# Shaping a minibinder for ribosomal RNA large subunit methyltransferase E

The target, from *Nitrobacter hamburgensis*: MAKDTTGRLRVTVKTGGKRKLSSKLWLERQLNDPYVAQAKRDGWRSRAAYKLIEMDDKYHFLKPGLAVVDLGAAPGGWSQVAARRVGAVDGKGKVVAIDLLEMPEIVGVTFARLDFLDADAPEKLIAMMEGGADIVLSDMAANTTGHRKTDQLRIIGLVESAAAFAADVLRPGGTFIAKVFQSGADADLLVQLKRDFRTVRHVKPASSRQDSSERYVMATGFRGTPAV

The starting 78-residue binder: MTIKEIVAKLIKDAKQEIKENGEITIADLQKFMDKYAIYNDQFHEMREDMLDYIAENGEDILEFLILFYEILEERENQ

The two are predicted to dock like this:
């Protein structure tokens, strides 16, 4: 290790080369993911589609004619499933989707590149919907910092914002589904959801990766917005 | 684009970032990955998990990308 005026305070780079085997095995596991291959065969844009399919096959919240909002939609797997199941391709239902990232067009889906956390994003979303929603879906993820506690707090903030939006736009009887981590929704969010929805549950889809900490909260039977 | 082509571009981006700024951060890598995510759906799905893996394990970003490219080369030649 050379030391000079610039190098004496240089950060020593932690080399990943000494962990080459474990990183190689991890990368090969990602590349060999059987749900990715299945998604290609079935025409889904991502394996995430199977998470929504599984939940809907069990709980039956996607029905013809419904209006769906898909938060964090890119590359579009959940939007594809929703559009097919609500009949948006045939003009019977509606899917409105947003993400920070672009995605290719999906027939039956109205998409805008929006930051959900912008102050005017709810109003833009409501305008795109031209009415209320029956279902709000959120598979949004926070930007990683590499610090586990900080990343958990960022996810909690996203879920809380998505839940507040859902309460503003959902029709009575509506459904809210959002990504949370393995600890689930925090206590304050659960109190809010149980107040606003008839049923609240946590779901870990079988199609989730084995080493993923993700969970979903599913709130069904929206009671209606309190008088303001 | 194939995942191998995307990783080749990421290696180029990472080398340029190191040359200009002395290092590459997770935020830089995320920005570069976001440029290419629309060109390959499998890569789009992998990118968030890769960023988490690199950060949690303290991986060197450039060395990780080179390893990824080498794995993709090996798979192509089998």
């Amino acid at each position: 290790m050379a030391k000079d005026t610039t190098g004496r305070l240089r950060v020593t780079v932690k080399t990943g080369g000494k962990r080459k085997l474990s990183s190689k095995l991890w990368l090969e596991r990602q590349l060999n993911d059987p749900y990715v291959a299945q998604a290609k065969r079935d025409g889904w844009r991502s394996r995430a589609a199977y998470k929504l399919i599984e939940m809907d096959d069990k709980y039956h919240f996607l029905k013809p004619g419904l209006a769906v909002v898909d938060l964090g939609a890119a590359p579009g797997g959940w939007s594809q499933v929703a559009a097919r199941r609500v009949g948006a391709v045939d003009g019977k239902g509606k899917v409105v989707a947003i993400d920070l990232l672009e995605m290719p067009e999906i027939v039956g889906v109205t998409f805008a590149r929006l930051d959900f956390l912008d102050a005017d994003a709810p109003e833009k979303l409501i305008a795109m919907m031209e009415g209320g929603a029956d279902i709000v879906l959120s598979d949004m993820a926070a930007n990683t910092t590499g610090h586990r506690k900080t990343d958990q707090l960022r996810i909690i903030g996203l879920v809380e914002s998505a839940a507040a939006f859902a309460a503003d736009v959902l029709r009575p009887g509506g459904t809210f589904i959002a990504k949370v981590f393995q600890s689930g929704a925090d206590a304050d969010l659960l109190v809010q959801l149980k107040r606003d929805f008839r049923t609240v549950r946590h779901v870990k889809p079988a199609s989730s990766r084995q080493d993923s900490s993700e969970r979903y909260v599913m709130a069904t039977g929206f009671r209606g917005t309190p008088a303001v | 684009m194939t995942i191998k082509e995307i990783v080749a571009k990421l290696i180029k981006d990472a080398k340029q970032e190191i040359k200009e700024n002395g290092e590459i951060t997770i935020a830089d890598l995320q920005k570069f990955m976001d440029k290419y995510a629309i060109y390959n759906d499998q890569f789009h799905e992998m990118r968030e998990d890769m960023l988490d893996y690199i950060a949690e394990n303290g991986e060197d970003i450039l060395e990780f990308l080179i390893l990824f490219y080498e794995i993709l080369e090996e798979r192509e030649n089998q």

Binder helices 3 and 4 meet a helical stretch of the target bearing W26, L27 and L31. Helices 2 and 3 also reach target loops around P75, L101 and N143. All structures and outcomes here are computed, with each substitution judged from a predicted interface rather than by experiment. Substitutions always refer to the binder, and each trial starts from the running best.

## Helices 3 and 4

Trial 1. Binder M46 rests against target Q30 and L31, binder R47 grazes target L101, and binder D60 has no steady partner. What does M46V/R47W/D60L do?

Result: Predicted affinity decreases sharply, and the binder cannot be placed reliably. Shortening M46 may cost packing, but no single substitution can be blamed.

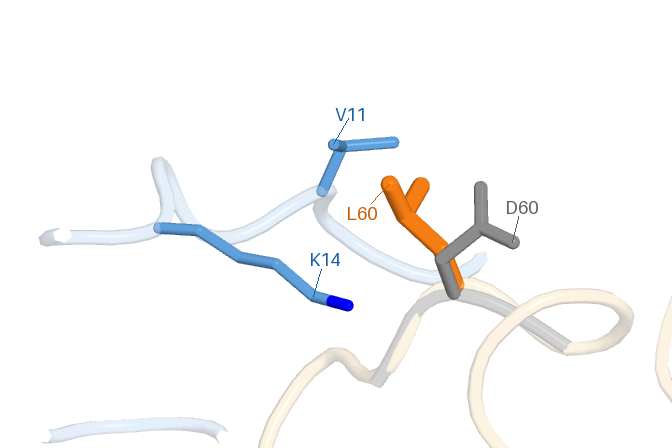
D60L near target V11 and K14, with the old binder laid onto the new pose, the old side chain gray, the new one orange and target residues blue. In every panel, a dashed line is a polar contact in that particular model; a bond that most other predictions lack is treated as absent in the text.

Trial 2. Binder H44 nestles against target A74, P75 and L101. Binder R75 touches target L31 and hydrogen-bonds to N32, while binder E73 makes no lasting contact. How does H44E/E73D/R75E fare?

Result: The calculation strongly disfavors it and finds no dependable binding arrangement. A carboxylate in the nonpolar surroundings of position 44 is one plausible cost.

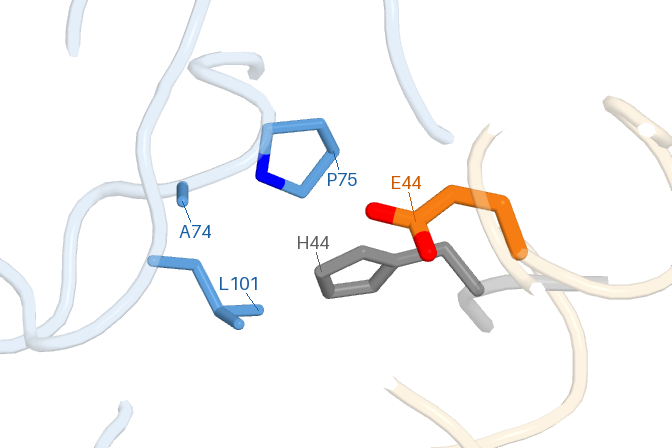
H44E with target A74, P75 and L101.

Trial 3. Binder I3 brushes target L31, binder E48 lies against target A141, and binder R75 meets target L31 and N32. What about I3V/E48I/R75Q?

Result: Predicted affinity is about level, so the starting design stays. Binder I48 still touches target A141, V3 loses contact, and Q75 only skims the surface. New polar contacts from binder Q42, H44 and E45 may offset the losses.

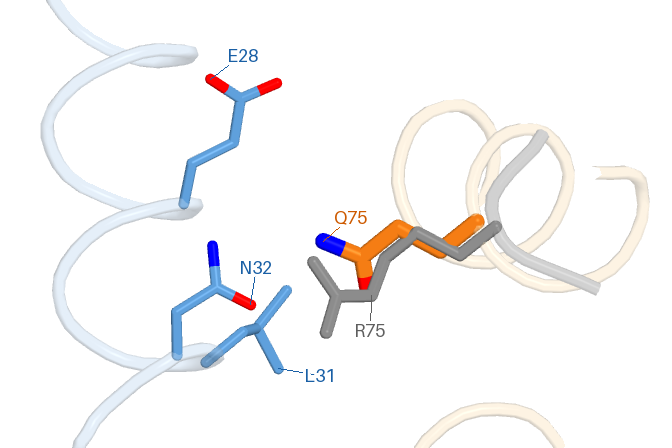
R75Q with target E28, L31 and N32.

## The target's prolines and helical face

Trial 4. Binder D41, on helix 3, scarcely reaches target R45 and P75. What follows from D41F?

Result: Predicted affinity increases greatly, making this the running best. F41 packs against target R45, P75 and P104, and binder E45 gains a salt bridge to target R47. Proline rings and an arginine side chain offer broad surfaces that an aromatic ring probably covers better than a small carboxylate.

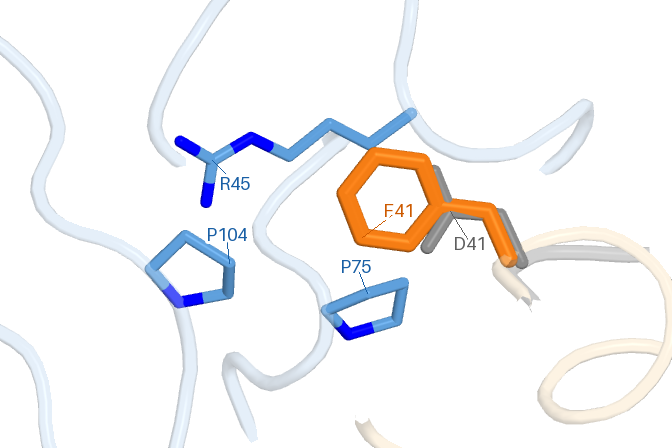
D41F with target R45, P75 and P104.

Trial 5. On helix 4, binder F68 contacts target L27 and L31, and binder I71 contacts target K24 and L27. Binder T2 has no regular partner. Does T2S/F68M/I71V matter?

Result: The calculation is largely indifferent, and the set is not kept. Binder M68 retains only target L27, and binder V71 only target K24. Some trimming seems tolerable here, though contacts also shift elsewhere.

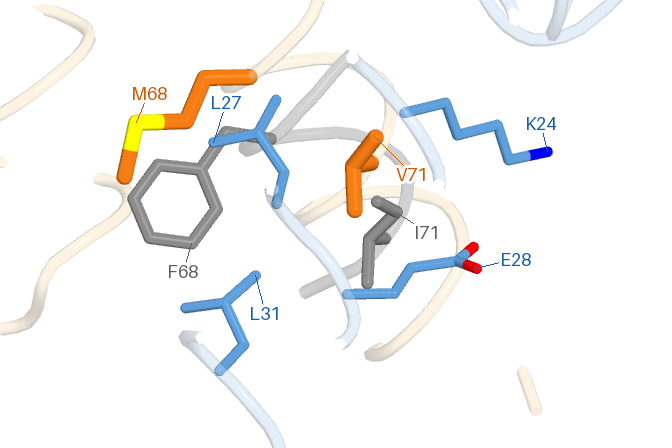
F68M and I71V with target K24, L27, E28 and L31.

Trial 6. Binder F41 covers target R45, P75 and P104, binder I3 grazes target L31, and binder T25 lacks a stable contact. Where does I3L/T25D/F41P lead?

Result: Predicted affinity decreases. P41 keeps target R45 but loses both target prolines, while L3 and D25 stay peripheral. Losing the aromatic ring is the likeliest cause, although it is not isolated.

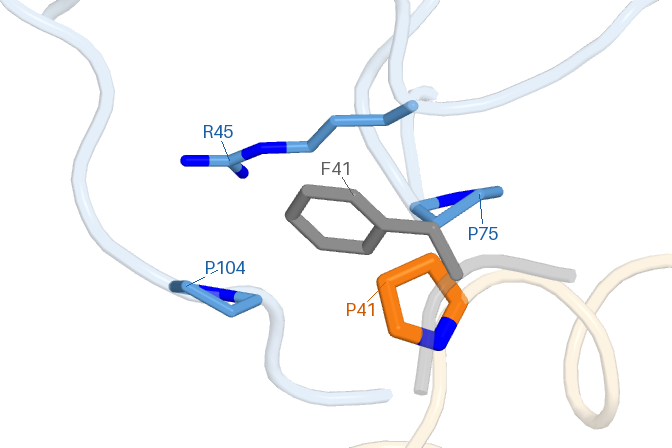
F41P with target R45, P75 and P104.

Trial 7. Binder D52 just reaches target T144, binder I71 leans on target K24 and L27, and binder T2 remains unengaged. What comes of T2S/D52Q/I71V?

Result: It is slightly favored by the calculation and becomes the running best. V71 touches only target K24, and neither S2 nor Q52 holds a contact, so the contacts do not explain the gain.

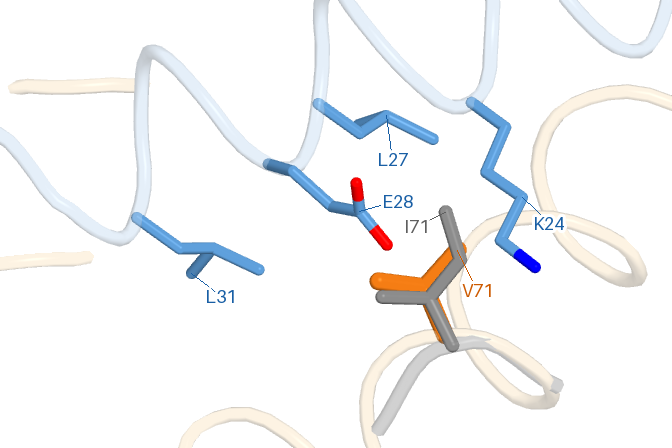
I71V with target K24, L27, E28 and L31.

## Helix 2 and the start of helix 3

Trial 8. Binder Q30 lies against target N143 and hydrogen-bonds to it. How is Q30Y received?

Result: Predicted affinity decreases steeply. Y30 touches target N143 without the hydrogen bond, and the binder loses contacts from D34, I38 and F41 to target L101, E102 and P75, respectively. The bulky ring may push the binder out of position.

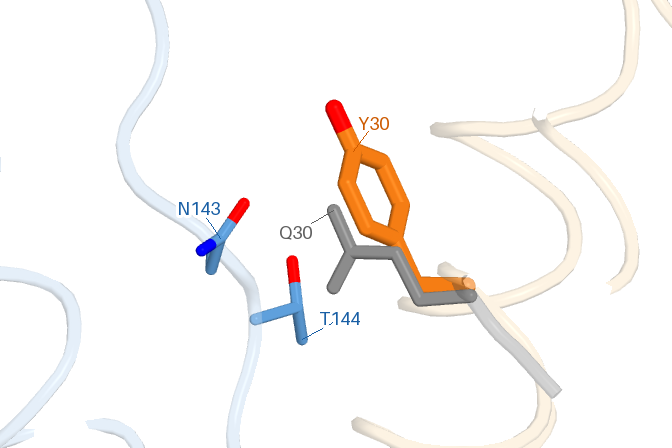
Q30Y with target N143 and T144.

Trial 9. Binder Q42 sits against target V36. What happens with the nonpolar substitution Q42L?

Result: It is heavily disfavored by the calculation. L42 adds target L31 to V36, yet binder F41 leaves target P75 and meets V36. A local gain in packing may come at the price of the wider fit.

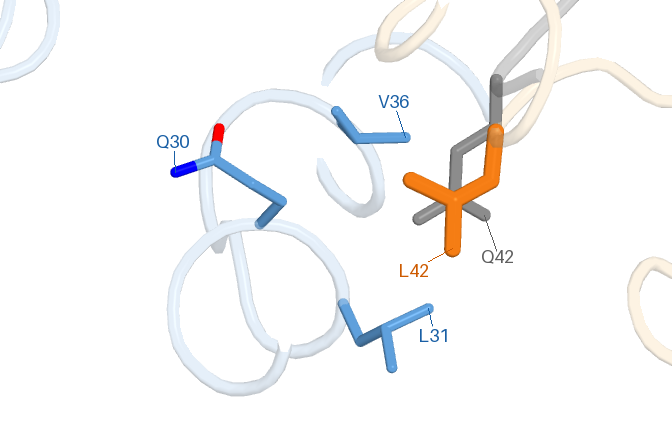
Q42L with target Q30, L31 and V36.

Trial 10. Binder D34 touches target L101. What does the extra methylene of D34E bring?

Result: A decrease in predicted affinity. E34 still meets target L101, and new contacts appear elsewhere, leaving the decline unexplained.

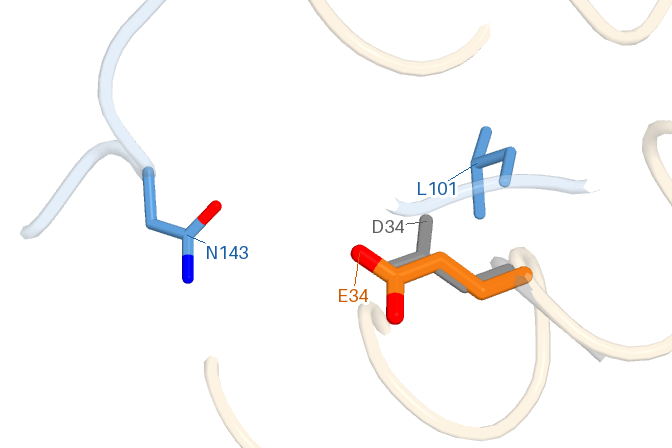
D34E with target L101 and N143.

Trial 11. Binder Q30 bonds to target N143, binder H44 meets target A74, P75 and L101, and binder R75 meets target L31 and N32. How does Q30R/H44Q/R75I compare?

Result: The calculation disfavors it. R30 trades the hydrogen bond to target N143 for one to the T144 backbone. Binder Q44 keeps only target P75, binder I75 keeps only target L31, and binder F41 again leaves P75. Poorer coverage of the target loops may be responsible.

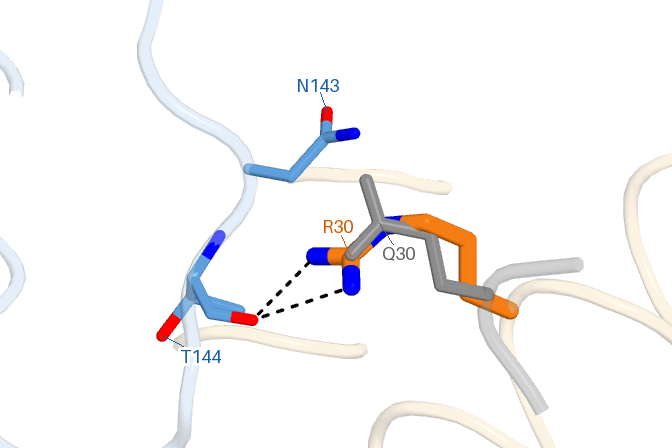
Q30R with target N143 and T144.

Trial 12. Binder E45 bonds to the backbone of target R47 and forms salt bridges with target R47 and R209. Binder Q30 still engages target N143, and binder R75 target L31 and N32. What about Q30K/E45D/R75M?

Result: Predicted affinity increases slightly, and this becomes the running best. K30 preserves the hydrogen bond to target N143, and M75 the packing against target L31. D45 gives up the salt bridges but keeps the backbone bond and adds a hydrogen bond to target S46. The shorter acid may suit this spot, though the credit cannot be divided.

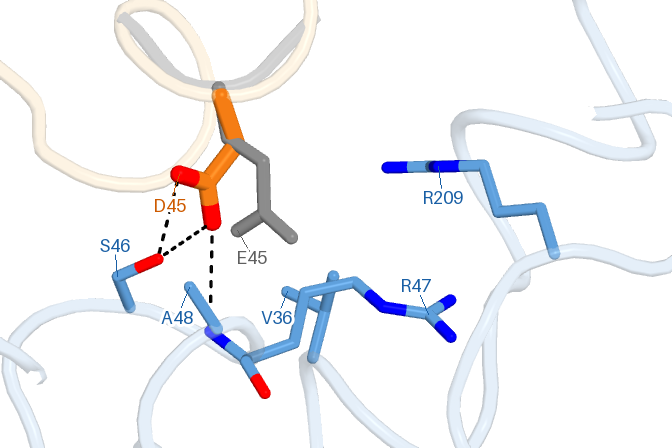
E45D with target V36, S46, R47, A48 and R209.

## The helical face and the target loops

Trial 13. Binder D45 bonds to target S46 and R47. Binder F64 covers target S23, W26 and L27, and binder L67 covers target S23, K24 and L27. What is the effect of D45L/F64N/L67E?

Result: There is a large decrease in predicted affinity, and no trustworthy complex emerges. The set removes a hydrogen-bond acceptor and makes a hydrophobic face polar, and either could contribute.

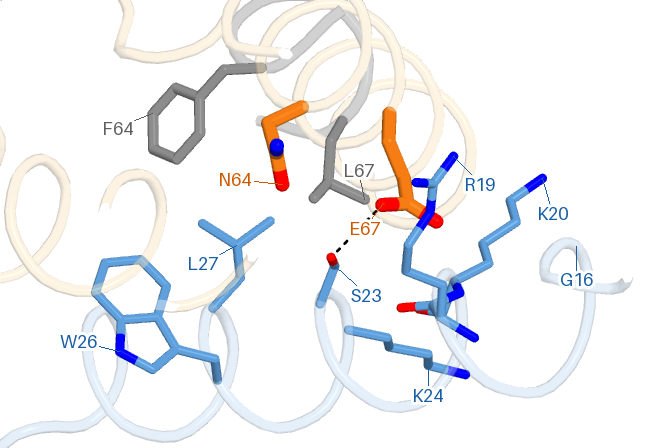
F64N and L67E with target G16, R19, K20, S23, K24, W26 and L27.

Trial 14. Binder E48 rests on target A141, binder A55 skims target G146, and binder L62 has no consistent partner. How does E48R/A55H/L62V turn out?

Result: It is disfavored by the calculation. R48 and H55 gain hydrogen bonds to the target backbone at A142 and G146, respectively. However, binder H44 loses target A74, and binder Y53 loses its bond to the target S23 backbone. Such losses may outweigh the additions.

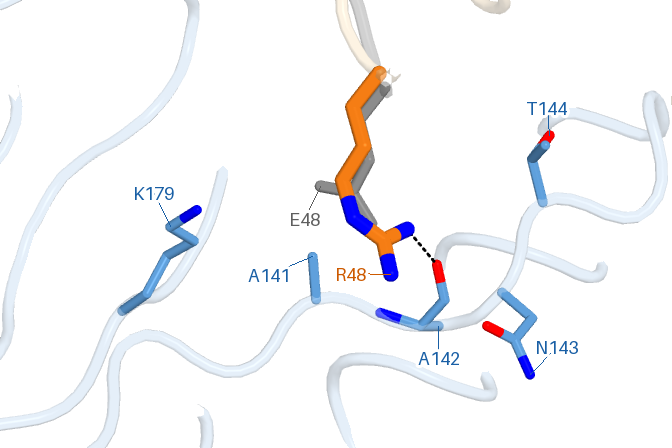
E48R with target A141, A142, N143, T144 and K179.

Trial 15. Binder D34 lies against target L101. How does D34V change things?

Result: Predicted affinity decreases. V34 keeps target L101, but binder K30, I38 and H44 lose packing against target N143, E102 and A74, respectively. Since glutamate is also disfavored, aspartate's particular shape and polarity may matter more than charge alone.

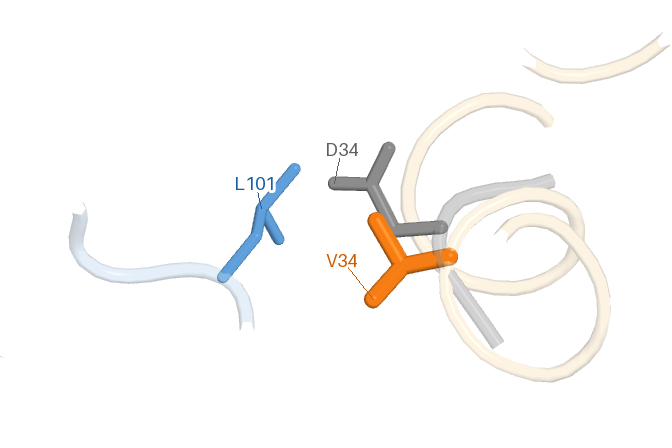
D34V with target L101.

## The whole interface

The overall best is the design from trial 12: MSIKEIVAKLIKDAKQEIKENGEITIADLKKFMDKYAIYNFQFHDMREDMLQYIAENGEDILEFLILFYEVLEEMENQ

It carries T2S/Q30K/D41F/E45D/D52Q/I71V/R75M. Its predicted affinity is far above that of the start, and its interface is modelled with moderate confidence.

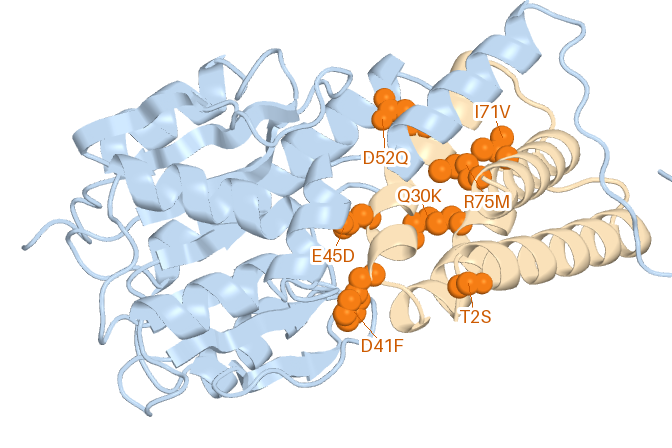
The final complex, with the target pale blue, the binder pale orange and side chains that differ from the start as orange spheres.

What does this target want from a binder? Most clearly, the predictions favor phenylalanine at binder position 41, covering target R45, P75 and P104. Single substitutions also support keeping binder D34 and Q42 polar and at their present size, despite their nonpolar neighbors. Position 30 appears to suit a flexible side chain that hydrogen-bonds to target N143.

More tentatively, since the evidence comes from combined substitutions, the predictions favor binder H44 against target A74, P75 and L101, an acid at binder position 45 beside target S46 and R47, and hydrophobic residues at binder positions 46, 64 and 67 along the target face bearing W26, L27 and L31.

They disfavor tyrosine at binder position 30, glutamate or valine at 34, and leucine at 42. They also suggest avoiding polar replacements at 64 and 67, and any new contact that comes with moving binder F41 or H44 off the target loops.